# Shaping a minibinder for a Penicillium HPt protein

The target is an HPt domain-containing protein from Penicillium, and the sequence used here may represent just one domain of it.

Target sequence: MANEQFESRIKRNFDIVIFSQLLGTDHEENRLNSYLTLYAHISNASQAIDEMKGALCNNDICQLRSLCDDLRHTSKALGMYRISESCEDILIKSTKMDQKNTLRDNEGDAGGLHIDVALAGLEANLASVRATVDTFYAEIWLNSQWDLGD

The site of interest combines helical surface with nearby loops, and it presents a mixture of aromatic, aliphatic and polar side chains. The candidate partner is a helical minibinder of 93 residues.

Starting binder: MSKEEVLEKYREAVKEIMEKEKDPQKIAWKAIKAMIKFAKKNSKKPFDLEEFMKFLVSPKVSKLLVDFILAVKKGQPDDAANAMAKILAMYLN

Co-folded model of the target and the binder:
């Protein structure tokens, strides 16, 4: 019953081929390698997003783009395609904002609002990935054989 | 036994696992098994495995688990034991 909804949630957040390949790196008895790989990335992504917000507040477009491009590449490698697409969107918007830096007052402040909205979308995509991964690994570990007897 | 004594015994258990085991994933598995045993024995609240596994995926704990495995891969048993002991300390609070 929950398998169809769960599979749909996985496919919504991951390229299923890449996700399956990542699971294939695990030892037979546990999923610790894939777990640690995904959670390390989620932690790094959360920190990168916080730093991108700071860079935007400081008008440091170079730093914003550097953080975003790195996150795009690493997310794509793990099959997190919606996160990678959100990063691409931010890179496109930041390029236009960089080109218009000297003309921003003439066109109003719409460029900054576009990046803020894109950052919110990126955060939402990361939260969705986090929720899906949390459910996936909690269920796997709950069903694992933990020999806790004496 | 005091919380500090429990954590110190757990750190030593993690270091012993690392001395006897070379595979980082087996070290992690055995360290988590040991943590469950220590948590079950020393928790003031009734132990519930399902709640403990959900605790392990929480943001702060998952970050420490990543720190732990990186320390294992670098051959740093003190850092590895300290990361795992922090996780147990969070649970025992």
């Amino acid at each position: 019953m929950a398998n169809e909804q769960f599979e749909s949630r996985i496919k919504r957040n991951f390229d299923i081929v890449i996700f399956s390949q990542l699971l294939g790196t695990d030892h037979e008895e546990n999923r610790l390698n894939s777990y640690l790989t995904l959670y390390a990335h989620i932690s790094n992504a959360s920190q990168a997003i916080d730093e991108m917000k700071g860079a935007l507040c400081n008008n440091d477009i170079c730093q914003l783009r550097s953080l975003c491009d790195d996150l795009r590449h690493t997310s794509k490698a793990l099959g997190m395609y919606r996160i990678s697409e959100s990063c691409e969107d931010i890179l496109i918007k930041s390029t236009k904002m960089d080109q218009k830096n000297t003309l921003r007052d003439n066109e109003g402040d719409a460029g900054g609002l576009h990046i803020d909205v894109a950052l919110a979308g990126l955060e939402a995509n990361l939260a969705s990935v986090r929720a899906t991964v949390d459910t996936f690994y909690a269920e796997i570990w709950l069903n694992s054989q933990w020999d806790l007897g004496d | 036994m005091s919380k500090e004594e429990v954590l110190e015994k757990y750190r030593e258990a993690v270091k012993e696992i690392m001395e006897k085991e070379k595979d980082p994933q087996k070290i992690a598995w055995k360290a988590i098994k040991a943590m469950i045993k220590f948590a079950k024995k020393n928790s003031k609240k009734p132990f519930d495995l399902e709640e403990f596994m959900k605790f392990l995926v929480s943001p702060k704990v998952s970050k420490l688990l990543v720190d732990f495995i990186l320390a294992v891969k670098k051959g740093q048993p003190d850092d590895a034991a300290n990361a795992m002991a922090k996780i147990l300390a969070m649970y025992l609070n």

Every structure and outcome here is computed rather than measured, with designs ranked by their predicted interfaces. Each mutant makes one substitution in the current lead, meaning the best design so far, and is compared with it. At first the current lead is the starting binder, which the prediction cannot place on the target with confidence.

## 1. What happens when K73 loses its charge?

K73Q ranks worse than the starting binder. Glutamine keeps a long polar side chain at this position in the binder's fourth helix but removes the positive charge. Neither version has a reliable placement on the target, so contacts cannot explain the drop.

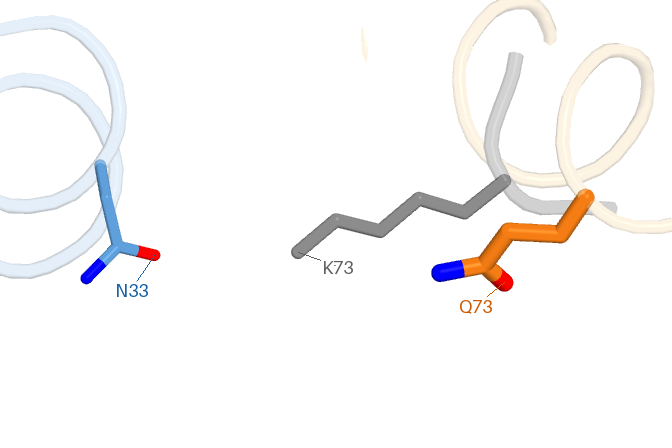
K73Q is shown near target N33, with the old side chain in gray, the new one in orange and the target in blue, as in all the close-ups. Only one of the repeated predictions is pictured each time, with dashes for its possible hydrogen bonds; only those that persist from model to model count as bonds in the text.

## 2. How does an aromatic ring fare at position 65?

The L65F mutant ranks worse. Also in helix 4, this substitution trades a branched hydrophobic side chain for a larger, flatter one. The binder's position is uncertain both before and after, leaving no way to tell how the ring meets the target.

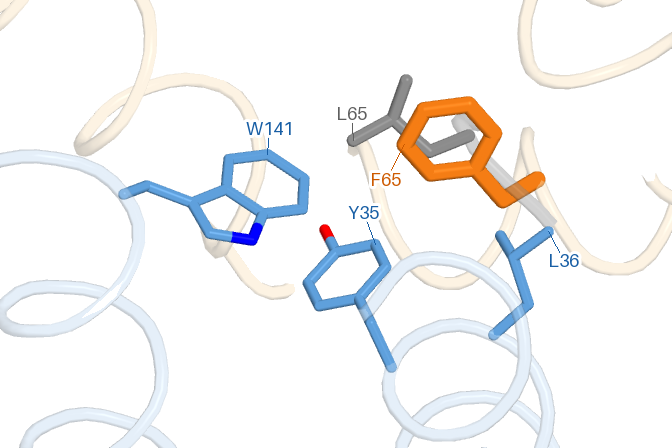
L65F appears with target residues Y35, L36 and W141.

## 3. What if glutamate replaces W29?

With W29E, the design ranks worse. Helix 2 of the binder gives up a broad aromatic surface and gains a negative charge. Losing a side chain that buries well could be the cost, but that is a guess from chemistry, since neither design docks convincingly.

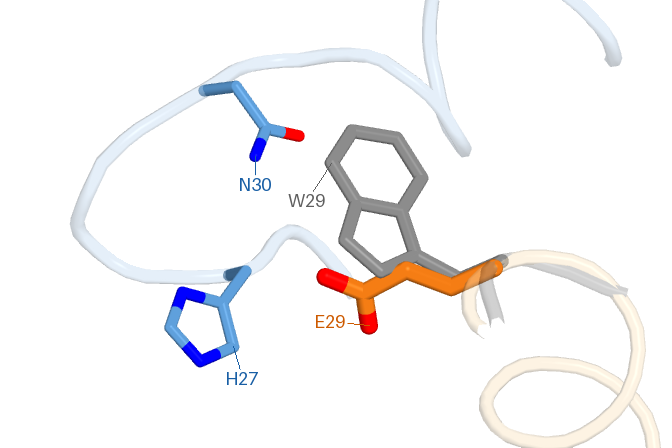
W29E is shown near target H27 and N30, with the old binder laid onto the new pose.

## 4. Does phenylalanine suit position 37?

K37F ranks worse than the current lead. A flexible, charged side chain on helix 2 becomes a rigid hydrophobic ring. The added nonpolar surface does not bring a dependable pose, and the reason for the decline remains open.

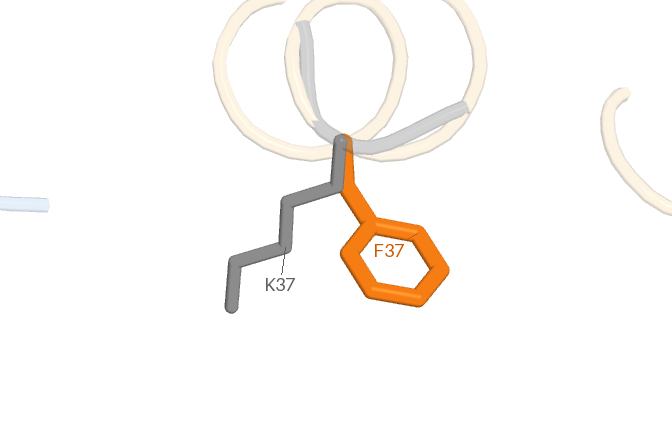
K37F is shown with the old binder laid onto the new pose, and no target residue is close enough to be drawn.

## 5. What does extra bulk do at position 57?

The ranking gets worse with V57W. This substitution in helix 3 replaces compact valine with the largest side chain available. Tryptophan may need more room than the position offers, although the modelled complexes are too uncertain to establish a clash.

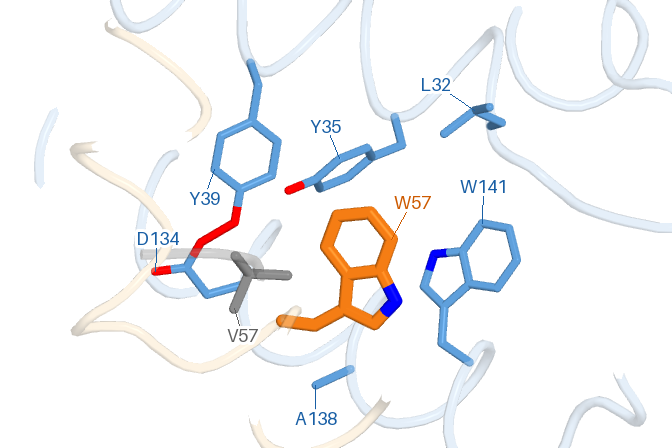
V57W is drawn among target residues L32, Y35, Y39, D134, A138 and W141.

## 6. How does leucine compare with lysine at position 33?

K33L comes out worse. Leucine removes the charged tip of this helix 2 side chain, along with its ability to form hydrogen bonds. The binder still lacks a settled position, so the result cannot be traced to any target residue.

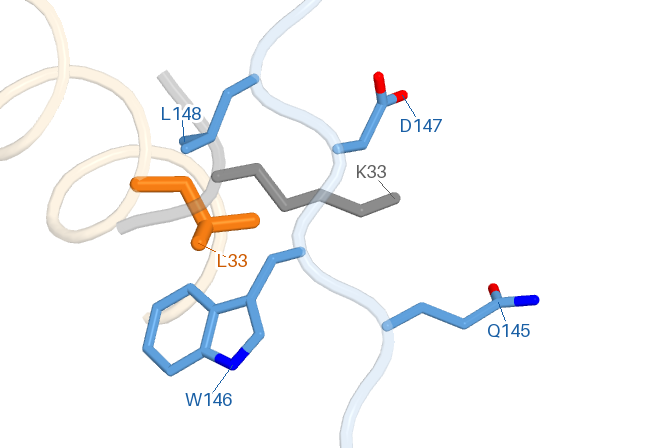
K33L sits beside target Q145, W146, D147 and L148.

## 7. What follows from a negative charge at position 62?

S62D ranks worse. In helix 4, a small hydroxyl that can both donate and accept hydrogen bonds becomes a carboxylate, which only accepts them and is costly to bury. Either difference might matter, but there is no trustworthy pose to decide between them.

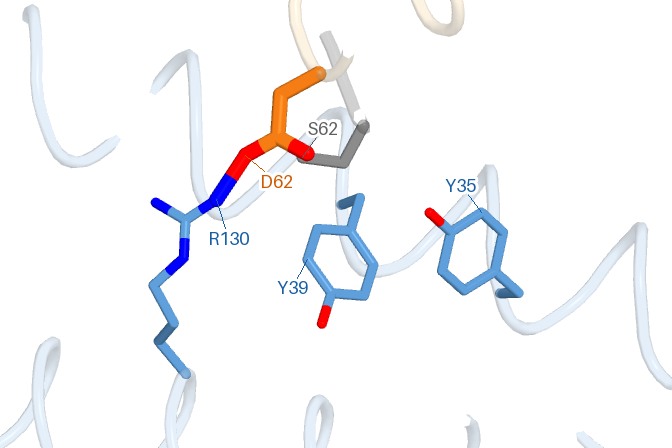
S62D is shown with target Y35, Y39 and R130.

## 8. Can histidine stand in for L56?

The L56H mutant ranks worse than the start. It puts a polar ring in place of a hydrophobic side chain on helix 3. That could disturb packing within the binder or against the target, though neither complex is defined well enough to say.

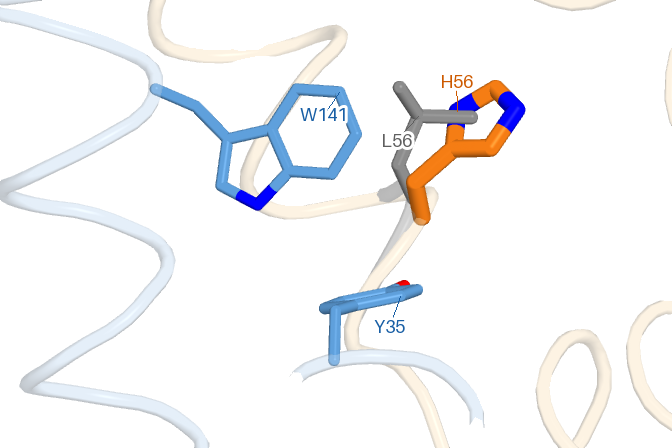
L56H appears next to target Y35 and W141.

## 9. What does a ring change at position 32?

I32F ranks worse, so the starting binder remains the current lead. This helix 2 position stays hydrophobic while its side chain changes in size and shape. With both placements in doubt, contacts offer no explanation.

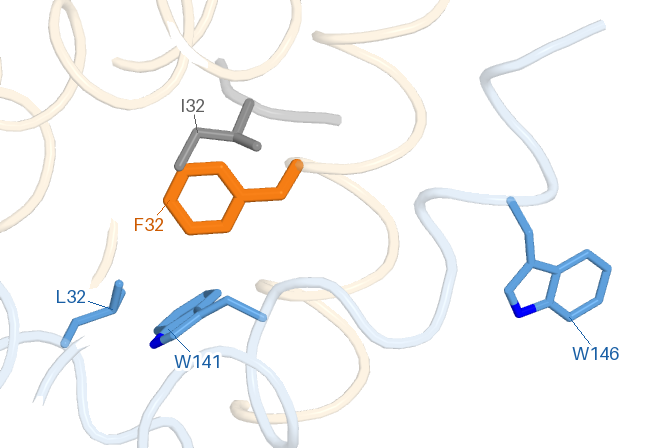
The binder's I32F is drawn with target L32, W141 and W146.

## 10. Does tyrosine suit position 25?

Q25Y ranks better and becomes the current lead. The binder now has a confident predicted pose, in which Y25 on helix 2 rests against target L32 and N33 and forms a hydrogen bond to N33.

Tyrosine plausibly suits this patch because the patch has two characters. Its ring can cover the hydrophobic leucine, while its hydroxyl offers a partner for the polar asparagine. Glutamine can form hydrogen bonds too, but it has no comparable flat, nonpolar face.

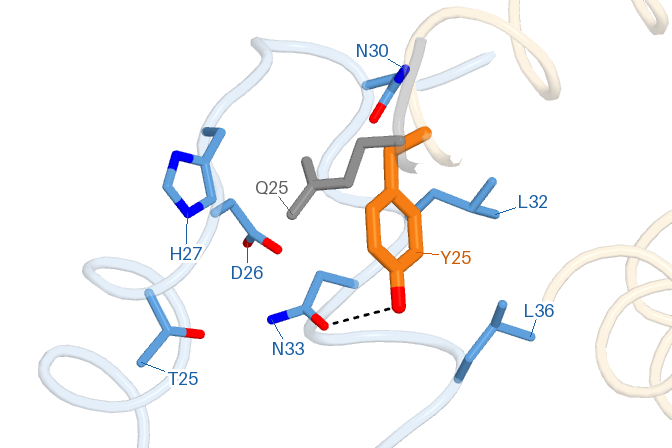
Q25Y is shown with nearby target residues including H27, N30, L32, N33 and L36.

## 11. What if the acid at position 50 is shortened?

E50D ranks worse and is set aside. Both glutamate and aspartate at this helix 3 position touch target L142, so the visible differences lie elsewhere. Binder Y25 loses its contact with target L32 and its hydrogen bond to N33, and picks up target L36. Binder P59 also comes against target R130, while binder D23 no longer sits near the like charge of target E28.

Removing one methylene group appears to shift the pose. The disturbance around Y25 may outweigh both the new contacts and the eased repulsion.

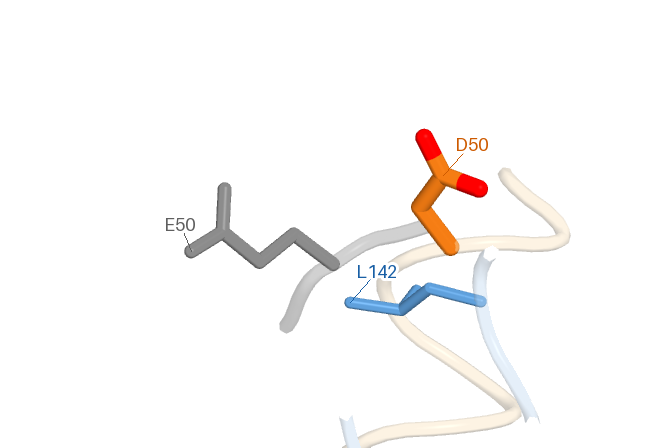
E50D is drawn beside target L142.

## 12. How does glutamate compare with proline at position 59?

The design ranks better with P59E, making Q25Y+P59E the current lead. This helix 4 residue forms a backbone hydrogen bond to target Y39 both before and after. Elsewhere, binder W29 gains contact with target L32, binder L65 meets target L36, and the close approach of binder D23 to target E28 disappears.

The gain may come from this broader reseating. A negative charge could also suit the neighbourhood of target R130, although no salt bridge is seen.

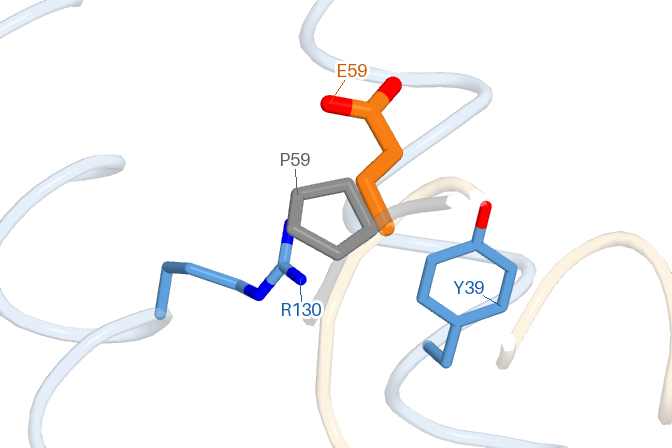
P59E appears with target Y39 and R130.

## 13. What happens when position 25 returns to glutamine?

Y25Q ranks worse, and tyrosine stays. In the current lead, Y25 lies against target L32, N33 and L36 and hydrogen bonds to N33. Glutamine instead contacts target loop residue H27 and bonds to its backbone. Binder W29 also loses target L32, and binder L49 loses target W146.

A hydrogen bond to the loop apparently does not make up for aromatic packing on the helix, even with E59 present.

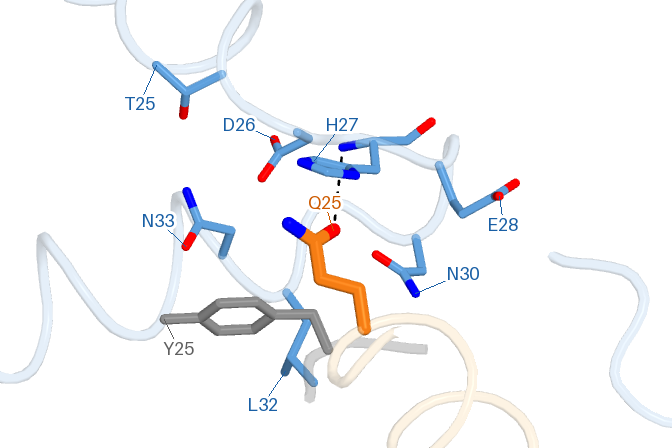
Y25Q is shown with target residues including H27, N30, L32 and N33.

## 14. How does phenylalanine fare at position 36?

I36F ranks far worse than the current lead and is dropped. On helix 2, isoleucine touches both W146 and L148 in the loop near the target's C terminus. Phenylalanine keeps W146 but loses L148.

The larger side chain therefore engages less of the loop. A reasonable inference is that isoleucine's branched shape fits these two residues in a way that a flat ring cannot.

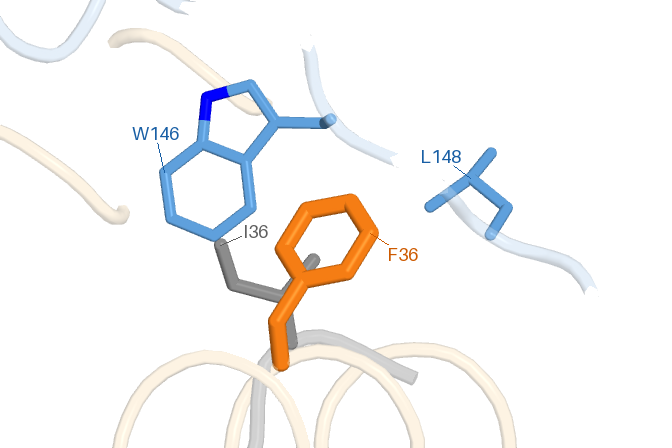
The binder's I36F is drawn with target W146 and L148.

## 15. What does reversing the charge at position 59 do?

The E59K mutant ranks far worse, so glutamate is retained. The backbone hydrogen bond to target Y39 survives, but binder L49 parts from target W146 and binder L65 from target L36.

Proline, glutamate and lysine all make that backbone bond, so it cannot explain their differences. Electrostatics might: near the positive target R130, the acid outranks neutral proline, while the base brings a large drop. This remains an inference, as no direct pairing of charges appears.

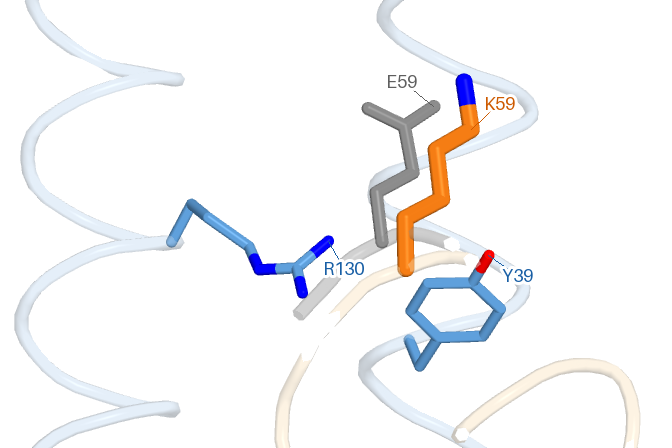
E59K is shown near target Y39 and R130.

## 16. What does reversing the charge at position 33 do?

K33E ranks better and joins Q25Y+P59E in the current lead. Lysine touches target W146, whereas glutamate also contacts D147 and hydrogen bonds to its backbone. Neighbours on helix 2 join in: binder W29 reaches target S144, and binder K37 bonds to the D147 backbone and lies against target L148. The contacts of binder L49 with target W146 and binder L65 with target L36 are lost.

An acid beside an aspartate may seem surprising, but a carboxylate is a good acceptor for a backbone NH. Leucine, which ranks worse here in the starting binder, has no such group. The benefit may therefore owe more to a new hold on the loop than to removing lysine, though the two mutants have different backgrounds.

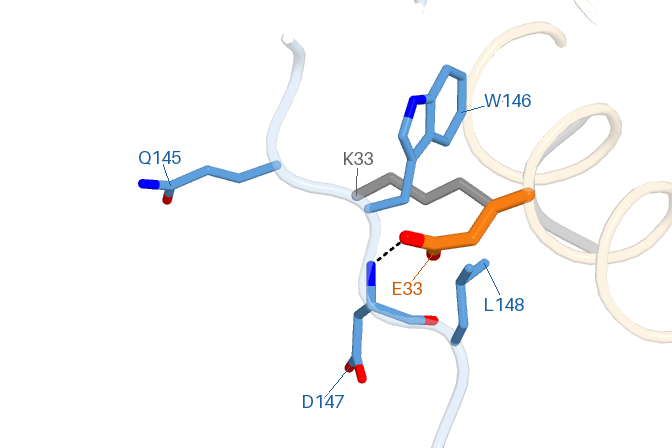
K33E appears alongside target Q145, W146, D147 and L148.

## 17. Can serine stand in for Y25?

With Y25S the design ranks far worse, and the current lead is unchanged. Tyrosine covers target L32 and N33 and hydrogen bonds to N33, while serine only grazes target H27 and N30. Binder W29 again loses target L32.

Serine keeps a hydroxyl but lacks the ring and its reach. Together with the glutamine result, this suggests that polarity alone is not enough at position 25.

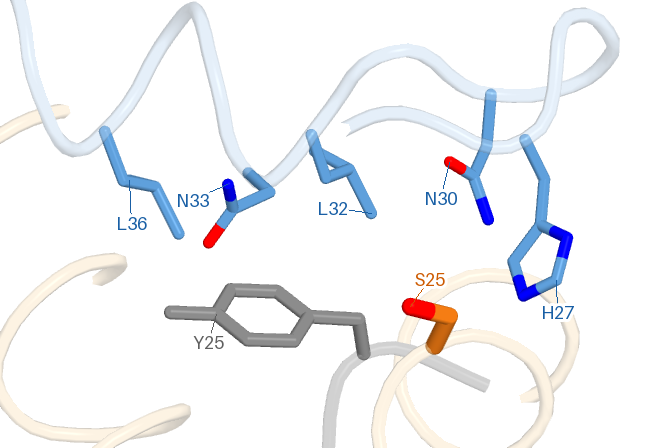
Y25S is drawn with target H27, N30, L32, N33 and L36.

## The final design

The best design overall is Q25Y+K33E+P59E. It ranks far better than the start and has a confident predicted interface.

Final binder: MSKEEVLEKYREAVKEIMEKEKDPYKIAWKAIEAMIKFAKKNSKKPFDLEEFMKFLVSEKVSKLLVDFILAVKKGQPDDAANAMAKILAMYLN

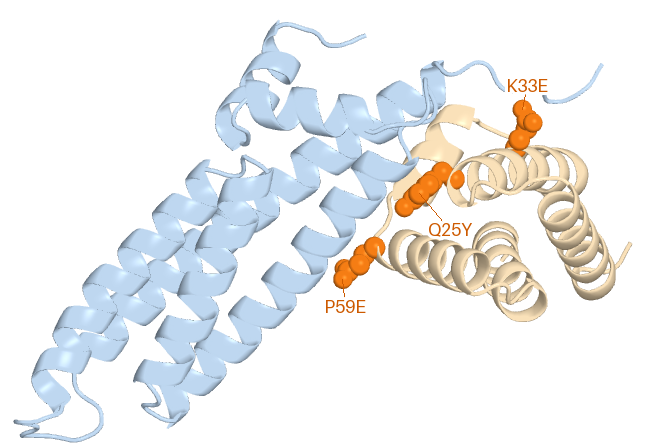
The whole final complex shows the target in pale blue and the binder in pale orange, with the Q25Y+K33E+P59E side chains as orange spheres.

## What this target wants from a binder

The predictions favor tyrosine at binder position 25, where it combines packing on target L32 and N33 with a hydrogen bond. Further along helix 2, hydrophobic W29, I32 and I36 gather around target W146, while E33 and K37 supply an acceptor and a donor for the backbone of target D147.

On helix 3, binder L49, E50, M53, L56 and V57 form a mostly nonpolar face that covers target A138, W141 and L142, and the V57 backbone bonds to target Y35 and R130. On helix 4, the predictions favor glutamate at 59. Nearby, the small S62 hydrogen bonds to target Y35, and binder V66 and I69 meet target Y39 and L36 respectively. Many of these roles rest on the final model, since the positions are either untested or varied only without a reliable pose.

The clearest things to avoid are serine at binder position 25, phenylalanine at 36 and lysine at 59, followed by glutamine at 25 and aspartate at 50. Hydrophobic bulk alone is not rewarded in these mutants. The predictions favor side chains whose shape fits the target's nonpolar patches and whose polar groups can reach a partner, including the target's backbone.